# Substitutions in a minibinder against a Bosea lysozyme inhibitor

The target was a lysozyme inhibitor from Bosea.

Target sequence: MSVRRLSFAIAGALALMLTAPASAQAPNGGGRYLHDMLKQPTYREAWTRMVGKLGPREAWLKADQLSGPGGPSTIVTVGGQTFERVDTCKRHDCGDNRFYALFSPDGSEALGVLIQPGNIRFFGQPSEAQQRALVGP

Starting binder sequence: DETLAVLEELESLRGRITRTHVAASIWLLEQIAKKDPEFAKAAKKAKKMLKKSGKKAEELDAVMEVLIKAFSKFIEKYETPEQRAALLIPN

Here is the predicted structure of the unmutated complex.
Amino acid sequence: MSVRRLSFAIAGALALMLTAPASAQAPNGGGRYLHDMLKQPTYREAWTRMVGKLGPREAWLKADQLSGPGGPSTIVTVGGQTFERVDTCKRHDCGDNRFYALFSPDGSEALGVLIQPGNIRFFGQPSEAQQRALVGP
Amino acid sequence: DETLAVLEELESLRGRITRTHVAASIWLLEQIAKKDPEFAKAAKKAKKMLKKSGKKAEELDAVMEVLIKAFSKFIEKYETPEQRAALLIPN
């Protein structure tokens, strides 16, 4: 294998990463992370509307203060409607502070649940079926 | 289905369970209890125990056993995924 072929393969993989971040360009396909989804203004605005006014205990849910880990999103169907389900948690306190969200296919609407010991709080007024999809598994 | 997924998660997380995992499972048991009151005592007991627990996984073992027993009983009573789903999402 020549140095030129290895360089081309590396450049090709890098170009794919630079030209189309999968999380930004593949709604409804899953496999993307909340941080990348919130780089899109539509998703960020929907998230901000969903969480609304937050007290000090929930301030970590503000879009510009999210710093905890989460997994790649998955696609779920609830009542015949497709959602992208994604999670995050509070940095350094994930065992006691976890959040799941459902985004509509175009990212314009968001639903959520904050899970804490003794405190389960829904955001965006999800239906019973949507609440089940949020809490999971 | 969701009930089997909860049991599998609780079993796979023995020794590593967190309070958010337990809280989510209790919430699901509470939804079951709304439709079948036989499960109400287990849900209430688990919730009370969670409020007293610390963060360590071994402190959650007793809560996990209550939940595993309750979900196992639910699966024995409602033998198919369709029966269990119908209880949780009425038509």

All structures and binding effects described here were computed, and none was measured.

## Ala5Phe/Leu50Val

The first mutant changed binder Ala5, in helix 1, which lay against target Pro137, and Leu50, in helix 3, which grazed target Pro117 and Gly118. With both substitutions, predicted affinity held about level, and the starting design remained the parent sequence. Both positions kept their contacts, while binder Lys47 and Lys51 reached target Gly118 without evident benefit.

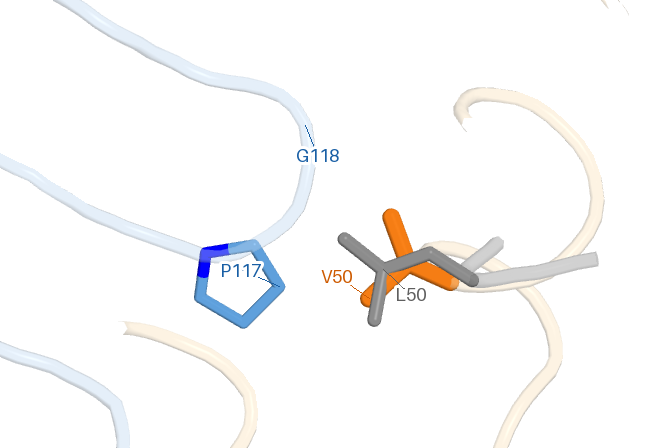
Leu50Val near target Pro117 and Gly118, with the old side chain in gray, the new one in orange and target residues in blue. Dashes in these pictures mark polar contacts in a single prediction; the discussion ignores those that don't recur across predictions.

## Ala23Met

Binder Ala23, in helix 2, made only glancing contact with target Ile115, Gln116, Pro117 and Ile120. Ala23Met left modelled binding essentially unchanged and was not retained. Methionine rested against these residues, and binder Glu9 met target Pro137, but binder Thr20 lost contact with target Asn97. The gains and the loss may have cancelled.

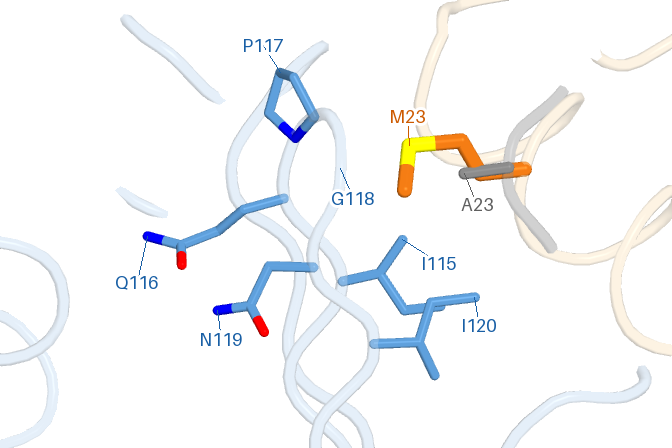
Ala23Met beside the target stretch from Ile115 to Ile120.

## Lys55Ser

Lys55, in a binder loop, formed salt bridges with target Asp93 and Asp96. Predicted affinity following Lys55Ser turned out lower. Serine only brushed Asp96, suggesting that this acidic target loop needed a long, positively charged partner.

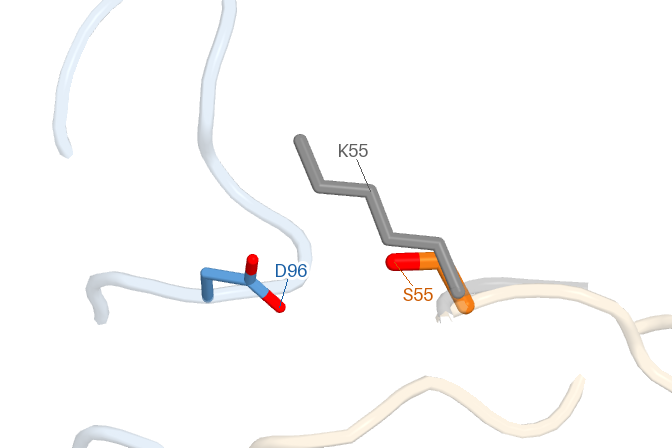
Lys55Ser near target Asp96, with the parent overlaid on the mutant's pose.

## Thr20His

Binder Thr20, in helix 2, hydrogen-bonded to the backbone of target Gly95 through both its backbone and its side chain, and nestled among target Gly95 to Arg98 and Ile115. For computed binding, Thr20His was very harmful. The mutant could not be placed reliably on the target. An imidazole ring was probably too bulky for this niche and a poor replacement for the hydroxyl.

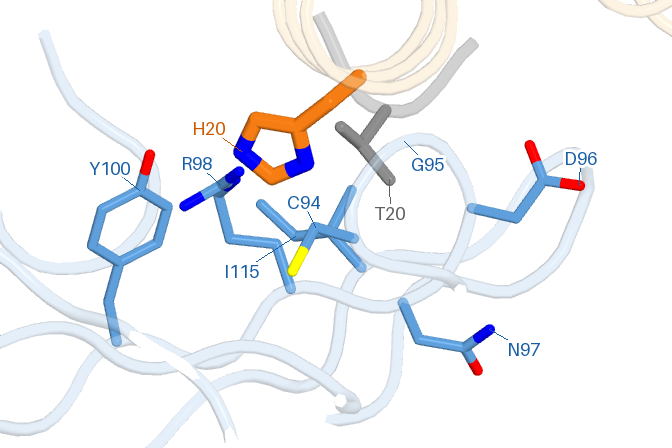
Thr20His overlaid on the parent's pose, among target Cys94 to Arg98, Tyr100 and Ile115.

## Glu2Leu/Trp27Leu

Binder Glu2, in helix 1, formed a salt bridge with target Arg132, while Trp27, in helix 2, covered target Ile120, Phe122, Gln131, Arg132 and Val135. As a result of Glu2Leu/Trp27Leu, predicted affinity decreased sharply. No dependable bound structure emerged. Losing the broad indole ring was a plausible cause, although this mutant alone could not separate the substitutions.

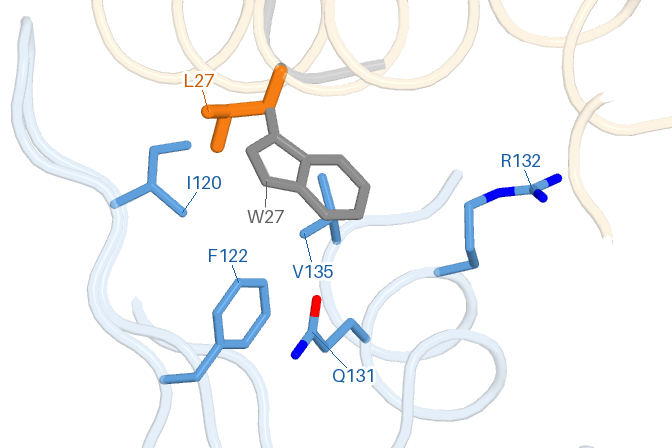
Trp27Leu overlaid on the parent's pose, with target Ile120, Phe122, Gln131, Arg132 and Val135.

## Glu2Asp

Glu2Asp shortened the binder side chain that paired with target Arg132 while preserving its charge. The substitution left expected binding about the same, and the parent sequence stood. Aspartate scarcely reached Arg132, so the lost salt bridge had apparently contributed little.

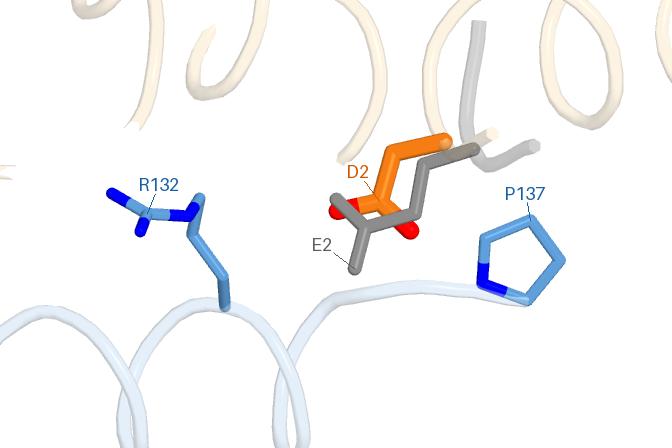
Glu2Asp near target Arg132 and Pro137.

## Glu2Leu

Glu2Leu alone replaced the same acidic partner of target Arg132 with a nonpolar residue. Modelled affinity turned out higher, and this mutant became the parent sequence. Leucine leaned on Arg132 and binder Glu9 contacted target Pro137, although binder Leu88 ceased packing against Arg132. Nonpolar contact with the arginine's aliphatic stem may have been worth more than the charge pair. The result also implicated Trp27Leu in the earlier double mutant's decline.

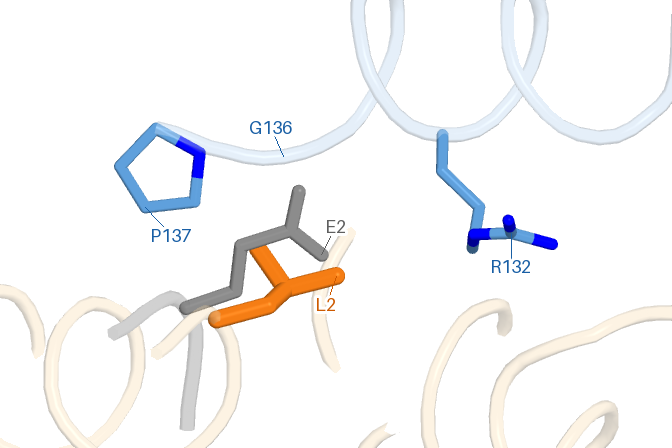
Glu2Leu with target Arg132, Gly136 and Pro137.

## Leu50Ile

Binder Leu50 lay just within reach of target Pro117 and Gly118. For predicted binding, Leu50Ile was harmful. Isoleucine grazed only Pro117, and binder Leu88 regained its packing against target Arg132. These small shifts did not explain the loss, particularly as valine, also beta-branched, had been tolerated alongside Ala5Phe.

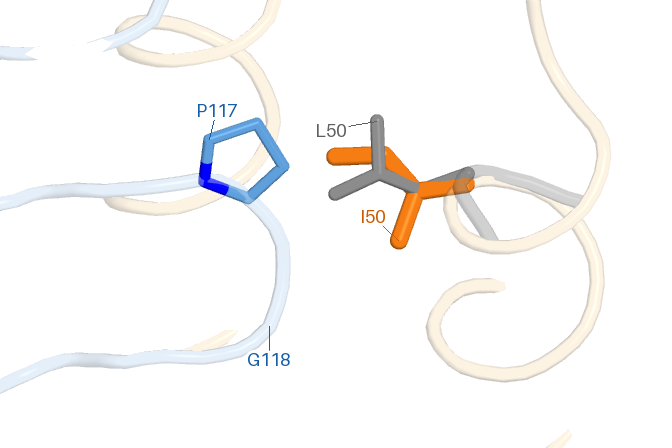
Leu50Ile near target Pro117 and Gly118.

## Lys55Ser/Pro90Arg

This mutant altered two binder loop residues: Lys55, paired with target Asp93 and Asp96, and Pro90, which rested on target Glu128 and Arg132. As a result, computed affinity fell steeply. The salt bridges disappeared, and Arg90 found no lasting partner. Binder Ala5 also left target Pro137, and binder Leu88 lost its backbone hydrogen bond to Arg132. Lys55Ser alone had cost the earlier parent less, suggesting that removing the rigid proline added damage.

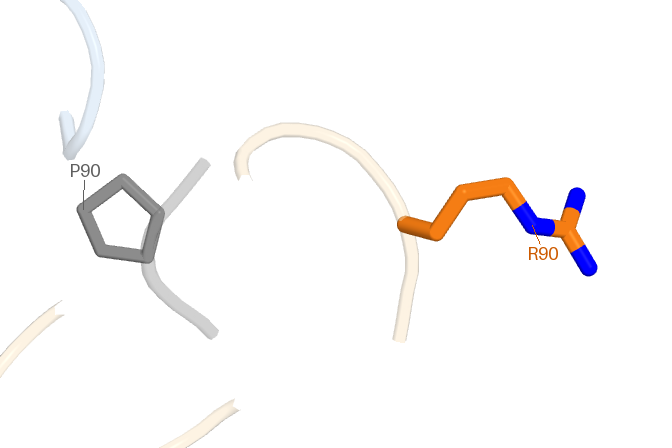
Pro90Arg, with the parent overlaid on the mutant's pose and no target residue near enough to draw.

## Trp27Val

Trp27Val placed a small branched residue where the binder's indole had spanned the largely nonpolar target patch around Ile120, Phe122 and Val135. It greatly weakened predicted binding, and the binder's placement became uncertain. Together with the leucine mutant, this suggested that hydrophobicity was insufficient without a large, flat surface.

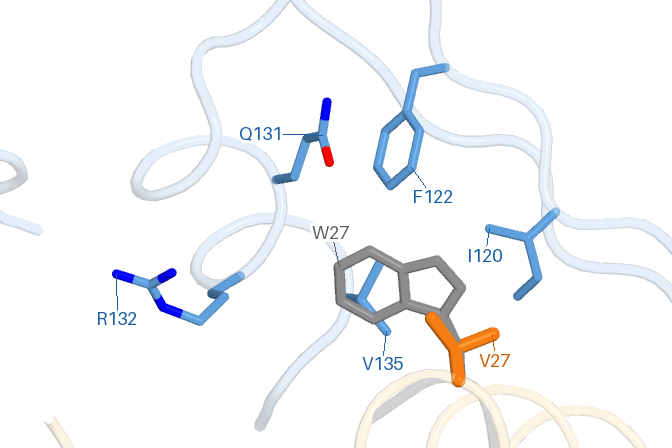
Trp27Val overlaid on the parent's pose, with target Ile120, Phe122, Gln131, Arg132 and Val135.

## Val6Thr/Leu88Phe

Binder Val6, in helix 1, contacted target Pro137, and Leu88, in helix 5, made a backbone hydrogen bond to target Arg132. Expected affinity following Val6Thr/Leu88Phe was higher, and both substitutions entered the parent sequence. Phe88 packed against Arg132 without that hydrogen bond, while Thr6 only skimmed Pro137. Binder Ala5 and Pro90 lost their packing with target Pro137 and Glu128, respectively. An aromatic ring against arginine could have outweighed these losses, but neither substitution was tested alone.

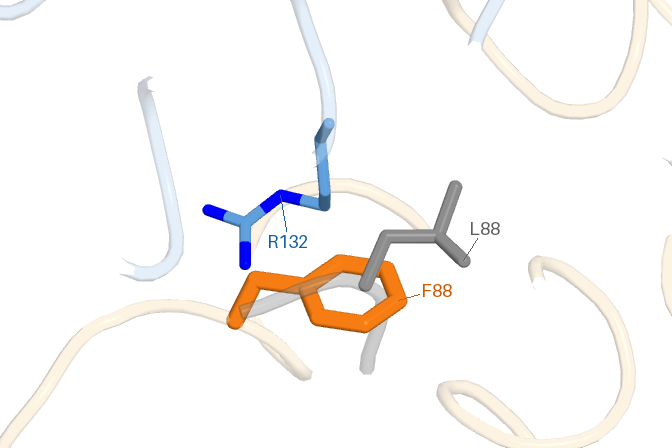
Leu88Phe beside target Arg132, with the parent overlaid on the mutant's pose.

## Arg19Lys

Binder Arg19, in helix 2, shared a backbone hydrogen bond with target Gly95, formed a salt bridge with target Asp96 and lay against target Pro117. For modelled binding, Arg19Lys was detrimental. Lysine kept only the Pro117 contact, implying that arginine's reach and forked guanidinium group mattered beyond its charge.

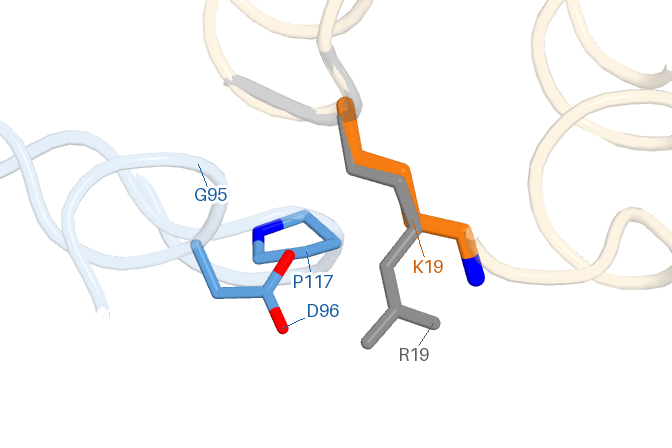
Arg19Lys with target Gly95, Asp96 and Pro117.

## Glu9Trp/Arg19Val

Binder Glu9, in helix 1, touched target Pro137 and was changed together with Arg19, the partner of target Gly95, Asp96 and Pro117. With Glu9Trp/Arg19Val, predicted affinity dropped greatly. The complex could not be modelled with confidence. Loss of the arginine was a likely contributor, while the tryptophan's effect remained unresolved.

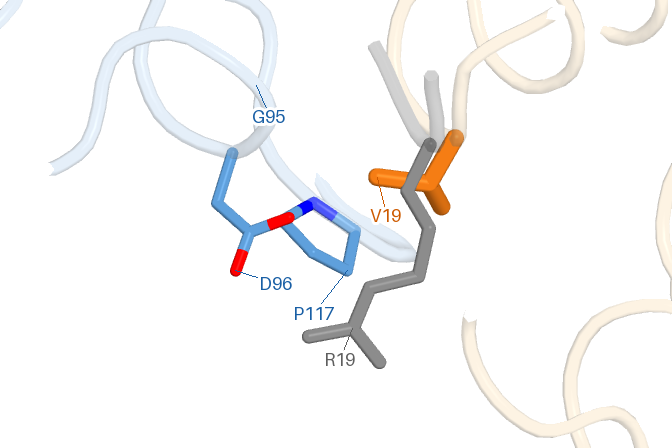
Arg19Val, from Glu9Trp/Arg19Val, with target Gly95, Asp96 and Pro117.

## Lys55Arg

Lys55Arg exchanged the binder's basic residue facing target Asp93 and Asp96 for another. It left computed binding about unchanged and was not carried forward. Arginine kept both salt bridges, so charge appeared to matter more than shape here, unlike at position 19.

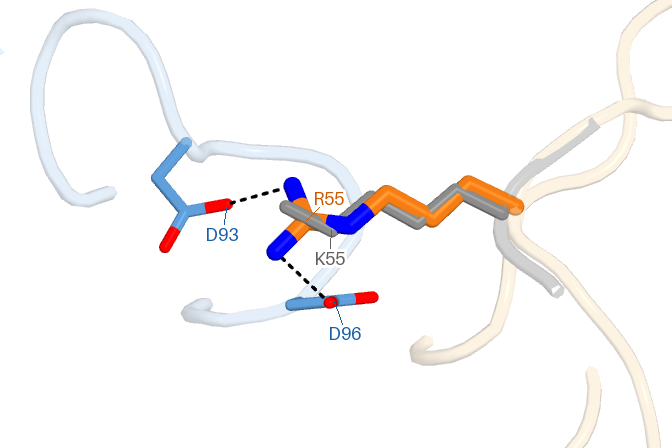
Lys55Arg with target Asp93 and Asp96.

## Ala5Gly/Arg19Val

In the parent sequence, binder Ala5 only brushed target Pro137, whereas Arg19 engaged target Gly95, Asp96 and Pro117. Predicted affinity following Ala5Gly/Arg19Val turned out far lower. Gly5 still brushed Pro137, but Val19 retained only Pro117. Binder Thr20 also lost packing with target Gly95 and Asn97, and binder Lys55 lost its salt bridge to target Asp93. Arg19 may therefore have held neighbouring contacts in place, although glycine could also have destabilized helix 1.

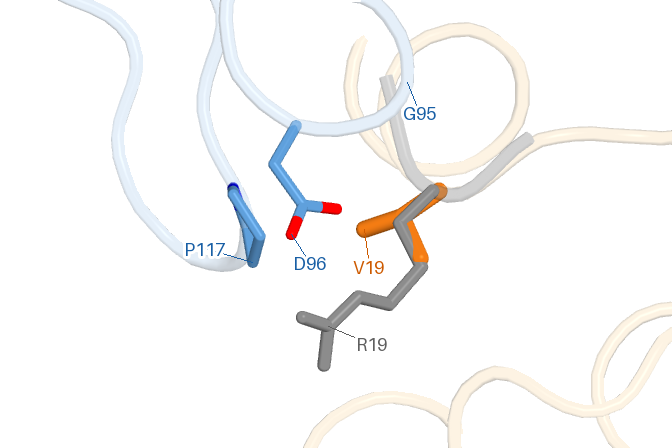
Arg19Val, from Ala5Gly/Arg19Val, with target Gly95, Asp96 and Pro117.

## Phe74Val

Binder Phe74, in helix 4, had no persistent contact with the target. For predicted binding, Phe74Val was beneficial, and it joined the parent sequence. Valine likewise stayed off the target, but binder Phe88 gained a backbone hydrogen bond to target Arg132. The smaller side chain may have let helix 5 settle differently, though the contacts did not establish a mechanism.

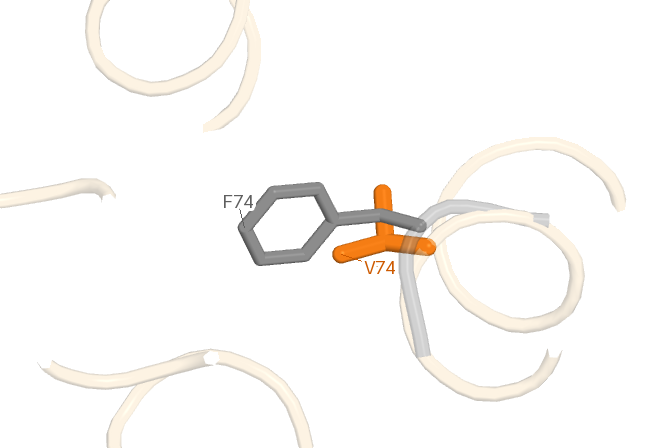
Phe74Val, with no target residue near enough to draw.

## Arg19Tyr/Lys55Glu

Binder Arg19 and Lys55 both formed salt bridges with target Asp96, and Lys55 also paired with target Asp93. As a result of Arg19Tyr/Lys55Glu, modelled affinity decreased drastically, and no reliable binding mode remained. Removing one positive charge and reversing the other probably made this surface repel the acidic target loop.

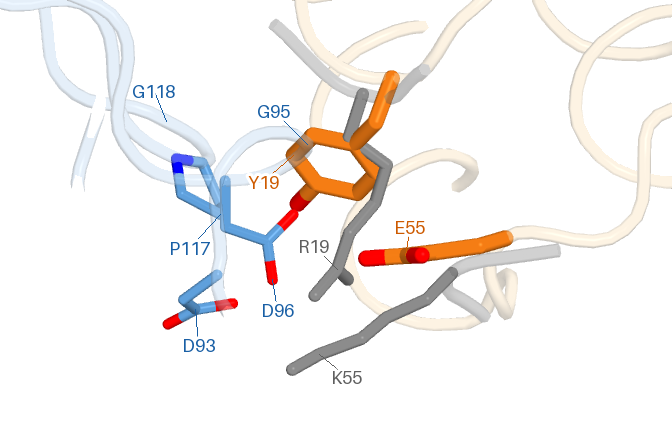
Arg19Tyr/Lys55Glu with target Asp93, Gly95, Asp96, Pro117 and Gly118.

## Glu2Leu/Val6Thr/Phe74Val/Leu88Phe

The best design carried these four substitutions. It was predicted to bind far better than the starting design, and its interface was modelled with confidence.

Final binder sequence: DLTLATLEELESLRGRITRTHVAASIWLLEQIAKKDPEFAKAAKKAKKMLKKSGKKAEELDAVMEVLIKAFSKVIEKYETPEQRAALFIPN

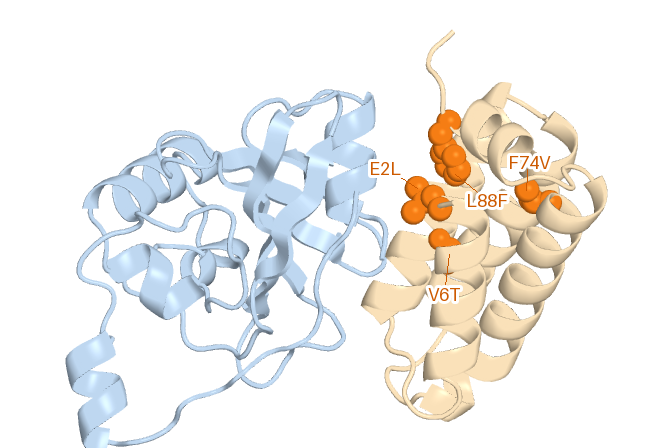
The whole final complex, with the target in pale blue, the binder in pale orange and the substituted side chains as orange spheres.

The predictions favored a binder anchored on the target's acidic loop and its nonpolar patch. The loop, around target Asp93 to Asp96, called for arginine at binder position 19, the small hydroxyl-bearing threonine at 20, and lysine or arginine at 55. The patch, around target Ile120, Phe122 and Val135, called for the broad ring of tryptophan at 27.

Around target Arg132, the predictions preferred leucine to an acid at binder position 2, and favored phenylalanine at 88 when paired with threonine at 6. Away from the interface, they preferred valine to phenylalanine at 74. They argued against replacing Arg19 even with lysine, placing histidine at 20 or isoleucine at 50, shrinking Trp27, or removing the positive charge at 55, especially together with Pro90Arg.